How does a small helical protein cover a surface where oily and polar groups lie side by side? The site on this lipocalin-like domain-containing protein from Mucilaginibacter mixes leucines and tyrosines with charged side chains and exposed loop backbone, and burying any polar group costs it its bonds to water. The binder is a 94-residue minibinder. Every structure and outcome here comes from computation, with no affinity measured.

Target sequence: MKNPLVYFLLFLLLLVYGCSGNKSNNPNPTALAPVGTFNGHFEVIHHRSVSIDSASANITLEMQAATGYKITGDTATVHEGSYGGFIVYQANNTIYFQDHDTYLAAGAAAKVHLNGLYSYSYDGTTLQIGYHSYLDTLVLKYNLKKVN

Starting binder: LLEELEEFAEAFVEEVKKELAKDVAEATDEEEKEERRERNEELLKEADNLENLIKVPEKNADDNDDQQEEQVIQIIIALVRVMKRFIEYKAENQ

The predicted pose of the binder on its target:
Amino acid sequence: MKNPLVYFLLFLLLLVYGCSGNKSNNPNPTALAPVGTFNGHFEVIHHRSVSIDSASANITLEMQAATGYKITGDTATVHEGSYGGFIVYQANNTIYFQDHDTYLAAGAAAKVHLNGLYSYSYDGTTLQIGYHSYLDTLVLKYNLKKVN
Amino acid sequence: LLEELEEFAEAFVEEVKKELAKDVAEATDEEEKEERRERNEELLKEADNLENLIKVPEKNADDNDDQQEEQVIQIIIALVRVMKRFIEYKAENQ
């Protein structure tokens, strides 16, 4: 595209719609970095064309700055026992999880893996982690409490 | 280098999203469309994660070259995961 004026206007429109209004004005930009062991409820929600399907499991999320994260608890059917590294972006209230052993399984039977970029909130006791897919057809929610 | 990597990754994510949207659109009824959405879910999530990862460093971009180098490595790893999965998708759905 060699028309710089049109490209510049499109870029400005993207800045107005995508950049400045939604995420950077978190009234609590000092959300704590979560470290410790957290236990609670995980839910996966599929917004399908004719239904809303959900499944849940109670899981434990262990997070240590030096060794990474690990999911345990009820990992039989809904959530995989994921583990790996993580990076907390406190200014954005997001956590990036890098699942060390995940190989993406084809098909509908695959368990959820904790991998990728999630929003979070954490006040020292309650840790909430969330993900909404591009088309909002997949929603992942973790509602956890610090154990120790 | 980071700017060029981000531009390539964005273009690739857009191509993946277009291809998956085409796959769903080619289905003849709504039940088949939903089956295609479900089978494509993991690839779409991987593409979405890559796109989101590109956007995060803009707020956390410090003057530290080590942090920027780490971010480049993470983007490359994520990009390779999406590319590998997209190739597998193409082989399965030719």

Each variant is made from the current lead and compared with it. Residues belong to the binder unless marked as the target's.

## Variant 1

What does Q74I do in helix 3?

Result: Predicted binding is greatly improved, and this becomes the current lead. Q74 lies against target I87 and Y96 and hydrogen-bonds to target Q98. Isoleucine gives up that bond but keeps both packing partners, which probably suit a hydrocarbon better than an amide. Elsewhere, L44 comes to rest on target Y134.

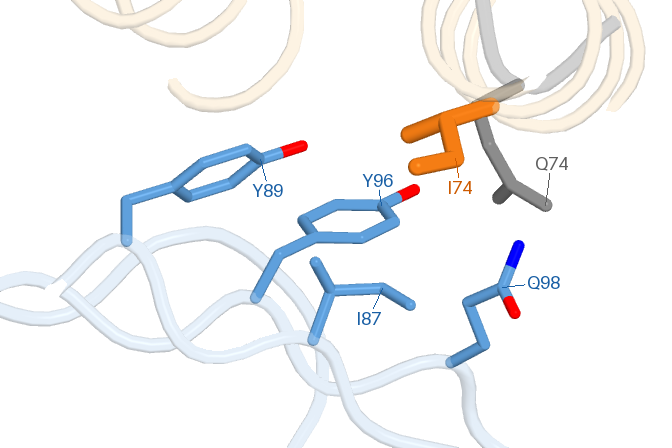
Q74I, with the old side chain in gray, the new one in orange, and target I87, Y89, Y96 and Q98 in blue. In every panel, a dashed line is a polar contact in that particular model; a bond that most other predictions lack is treated as absent in the text.

## Variant 2

How does L44I+P57Y fare in helix 2?

Result: The pair scores above the current lead and replaces it. I44 keeps leucine's contact with target Y134, while Y57 finds no consistent partner in this model, where proline touched target Y89. The binder shifts, bringing N49 and L53 to target L117. That repositioning may explain the gain, but neither substitution is tested alone.

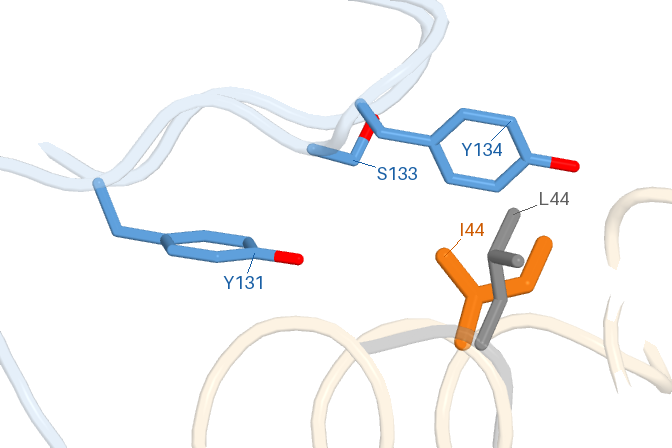
L44I near target Y131, S133 and Y134, with the old binder laid onto the new pose.

## Variant 3

What follows from N49P in helix 2?

Result: It is predicted to be very harmful and is dropped. N49 sits against target G116 and hydrogen-bonds to the backbone of target L117; with proline, the binder cannot be placed reliably. Proline lacks both the side-chain amide and a backbone NH, so it may remove the bond and distort the helix.

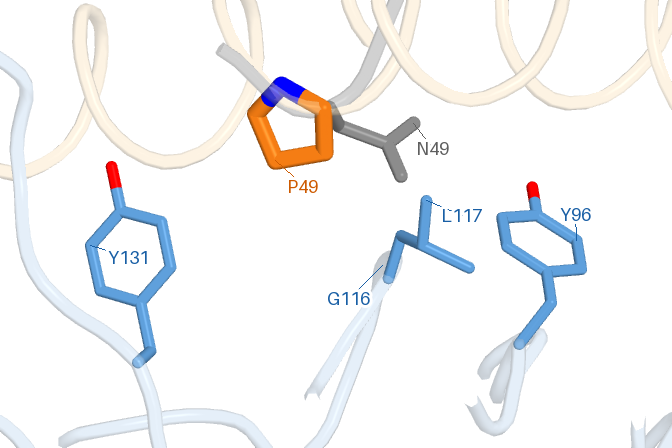
N49P near target Y96, G116, L117 and Y131.

## Variant 4

What about F8R+E41T, in helices 1 and 2?

Result: The variant scores far below the current lead, which stands. R8 loses phenylalanine's contact with target L5. T41 still meets target L138 but lacks glutamate's hydrogen bond to target H46, probably for want of reach. The binder also moves, and either substitution could be responsible.

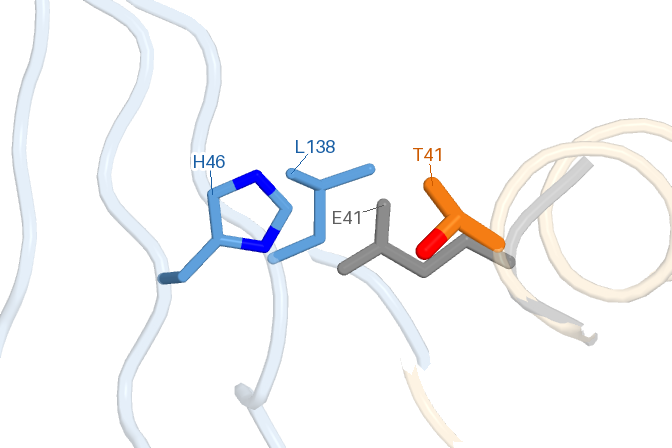
E41T beside target H46 and L138.

## Variant 5

What happens when E38D shortens an acid in helix 2?

Result: Predicted binding is essentially unchanged, and the current lead stays. Both acids form a salt bridge with target R48, whose long, flexible side chain can probably accommodate either.

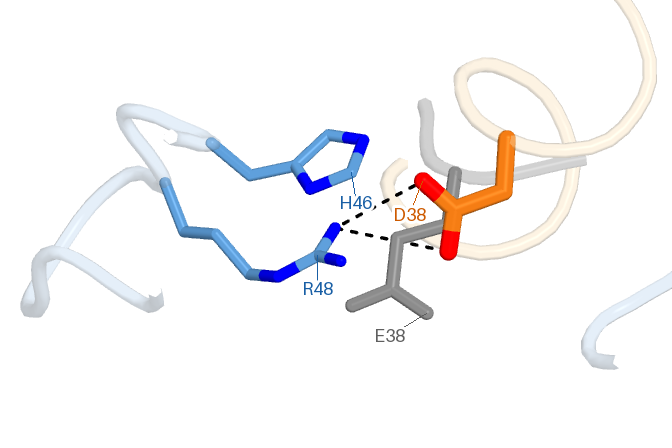
E38D beside target H46 and R48.

## Variant 6

How does E38Q+K45G, removing two charges from helix 2, compare?

Result: It is computed to be strongly unfavorable and is discarded. In the current lead, E38 pairs with target R48, while K45 hydrogen-bonds to target Y118 and the backbone of target N115 and lies along target Y131. The variant yields no dependable placement, so its contacts cannot apportion the blame.

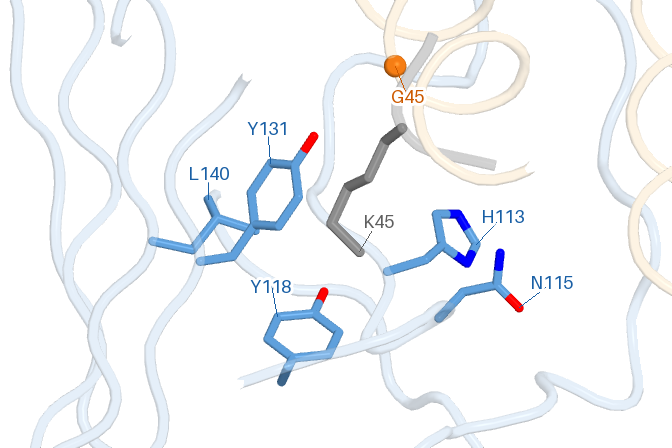
K45G near target H113, N115, Y118, Y131 and L140.

## Variant 7

What does K45L do by itself?

Result: Predicted binding is sharply reduced, so K45 stays. Again no trustworthy complex emerges. Leucine offers hydrocarbon, as lysine's stem does, but cannot bond to target N115 or Y118. This suggests that the position needs a long side chain with a hydrogen-bond donor at its tip.

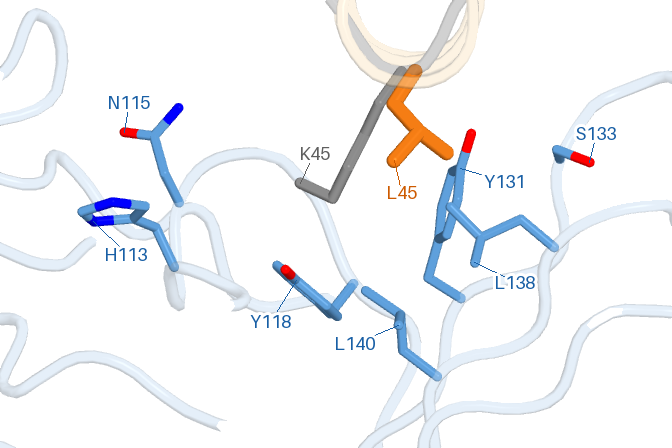
K45L laid onto the earlier design's pose, among target residues including N115, Y118, Y131 and L140.

## Variant 8

What comes of D48Y in helix 2?

Result: It is predicted to be highly deleterious and is not kept. D48 fits against target Y131, S133 and Y134, hydrogen-bonding to the first and to the backbone of the last. Tyrosine retains only packing with target Y134, and K17 and I44 lose that residue as the binder shifts. The ring seems a poor substitute for a compact hydrogen-bond acceptor.

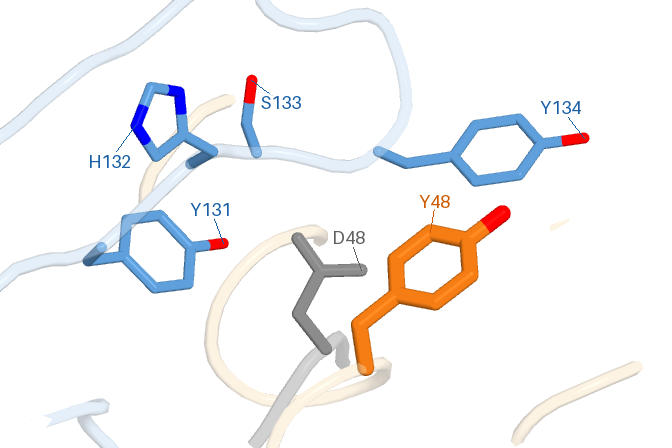
D48Y beside target Y131, H132, S133 and Y134.

## Variant 9

How does E30D+E34D+E38D+E88Q fare, shortening three acids in helix 2 and neutralizing one in helix 3?

Result: The set is computed to be favorable and becomes the current lead. D30 still touches target S49 but loses its hydrogen bond. D34 keeps its bonds to that serine and adds packing, D38 preserves the salt bridge to target R48, and position 88 remains without a regular partner. In the shifted complex, R37 also bonds to target S49. Shorter acids may seat this loop better, though E38D alone was neutral and no one substitution can be credited.

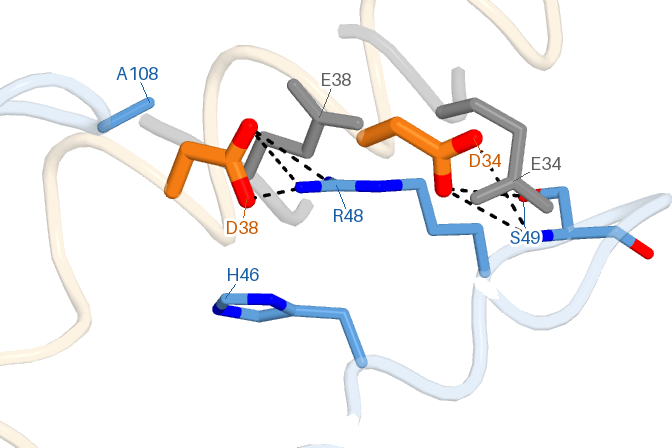
E34D+E38D near target H46, R48, S49 and A108.

## Variant 10

What is the effect of K17E+D48L, in helices 1 and 2?

Result: Predicted binding is reduced, and the pair is set aside. E17 loses lysine's contact with target Y134, and L48 keeps none of aspartate's interactions around target Y131 and Y134. Releasing this patch probably accounts for the decline, although the two effects cannot be separated.

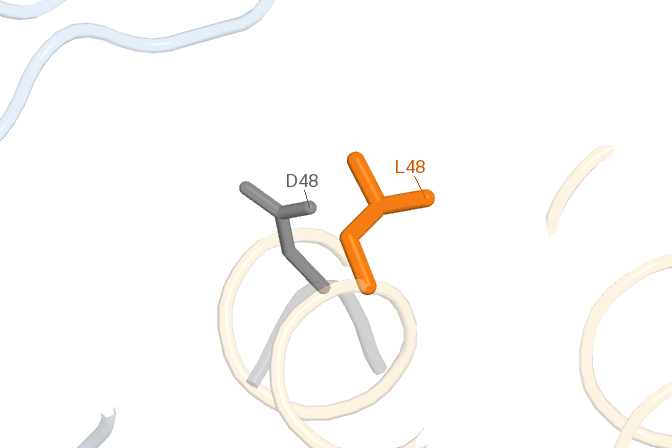
D48L, with the old binder laid onto the new pose and no target residue near enough to draw.

## Variant 11

Where does R37I+D38N+K45R+L53Y, all in helix 2, rank?

Result: It is predicted to be neutral, leaving the current lead in place. I37 trades a hydrogen bond to target S49 for contact with target T137, and N38 loses the salt bridge. R45 keeps lysine's hydrogen bonds and adds one to the backbone of target H113. Y53 leaves target Y96 and bonds to target Y89. Arginine appears able to fill lysine's role, though gains and losses may cancel here.

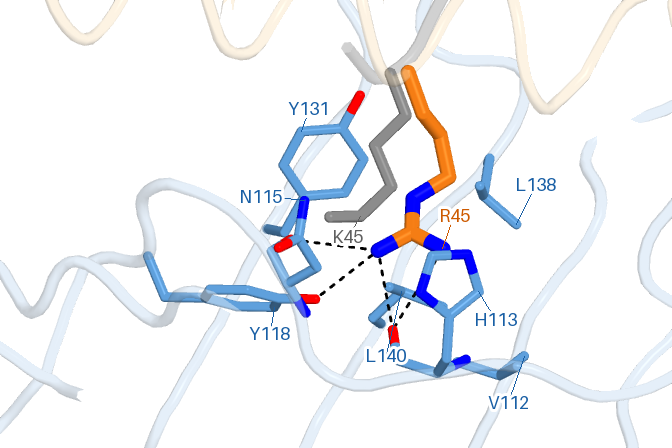
K45R among target residues including H113, N115, Y118, Y131 and L138.

## Variant 12

What does D30V+E46F+D48E+L53W do along helix 2?

Result: It scores far below the current lead and is dropped. V30 only grazes target S49, which aspartate rested against, and F46, like glutamate, hardly reaches target N115. E48 keeps aspartate's hydrogen bonds but no longer packs against target Y131, while W53 spreads from target Y96 to target Y89 and L117. The binder shifts, costing D34 and I44 packing contacts. Added bulk may displace the helix, but the contacts single out no cause.

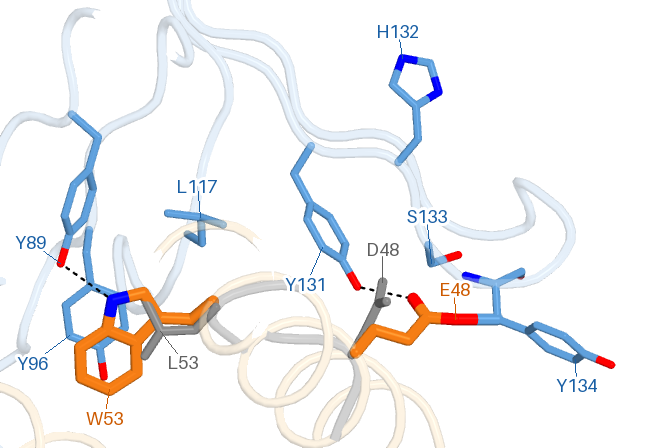
D48E+L53W near target residues including Y89, Y96, L117, Y131 and Y134.

## Variant 13

How about D38G+E41D+V80M+E92Q, across helices 2 and 3?

Result: The combination is predicted to be harmful and is not carried forward. G38 loses the salt bridge to target R48, and D41 still bonds to target H46 but no longer packs against it. Positions 80 and 92 have little or no target contact either way. The lost contacts and glycine's tendency to loosen helices may both contribute.

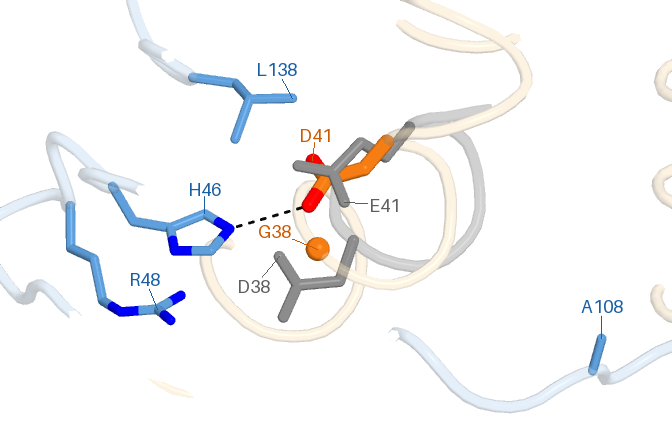
D38G+E41D near target H46, R48, A108 and L138.

## Variant 14

What happens with K17L+D48S+V56I+N60S, in helices 1 and 2?

Result: It is computed to be unfavorable, so the current lead remains. L17 and S48 both lose contact with target Y134, as does I44, and aspartate's hydrogen bonds disappear. S60 loses asparagine's bond to target N92. I56 keeps target Y89 and adds target L117, apparently too little to compensate.

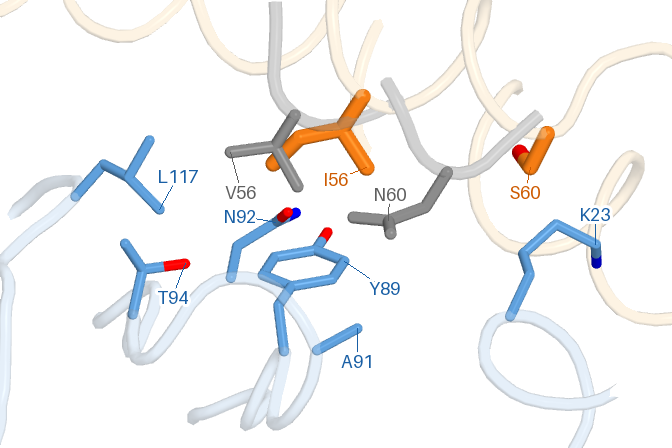
V56I+N60S near target residues including Y89, N92, T94 and L117.

## Variant 15

How does N49S+I76L+R81N+Q88L, in helices 2 and 3, compare?

Result: It is predicted to be beneficial and becomes the current lead. S49 stays against target G116 and bonds to the backbone of target L117, whereas N49 in the preceding lead bonds to that of target N115. L88 finds target L104 where glutamine had no partner. L76 just brushes target L12, and N81 gives up arginine's salt bridge to target D99. The new packing plausibly outweighs that loss, but the binder shifts and no substitution is isolated.

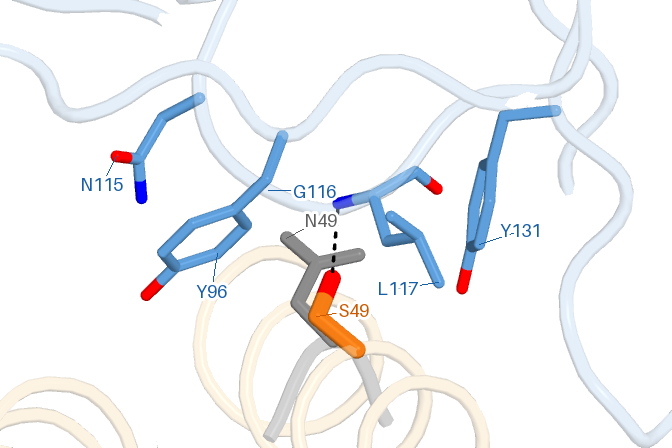
N49S near target Y96, N115, G116, L117 and Y131.

## Which design ranks highest?

Variant 15 is the overall best, with predicted binding far better than that of the starting binder. It carries E30D+E34D+E38D+L44I+N49S+P57Y+Q74I+I76L+R81N+E88L.

Final binder: LLEELEEFAEAFVEEVKKELAKDVAEATDDEEKDERRDRNEELIKEADSLENLIKVYEKNADDNDDQQEEQVIIILIALVNVMKRFILYKAENQ

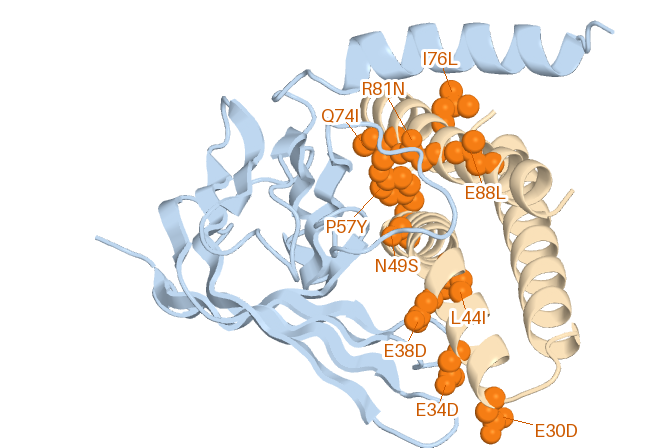
The whole final complex, with the target pale blue, the binder pale orange and side chains that differ from the start as orange spheres.

## What does this target want from a binder?

The predictions favor a polar center on helix 2. Position 45 suits a long, positively charged donor, lysine or perhaps arginine, reaching target Y118 and the backbone of target N115. Position 48 suits aspartate, bonding to target Y131 and the backbone of target Y134, with K17 and I44 packed alongside. A small polar residue at 49 meets the backbone around target G116, and glutamate at 41 engages target H46.

Beyond that center, the clearest predicted gain comes from hydrophobic isoleucine at 74, against target I87 and Y96. In the final model L53, V56 and Y57 cover target Y89, L88 meets target L104, and aspartates at 30, 34 and 38 line target R48 and S49, though their individual benefits are unproven.

The predictions argue against proline at 49, leucine at 45 and tyrosine at 48. Less directly, they also disfavor glycine at 38 or 45, shorter side chains at 41, and every other replacement tried for D48.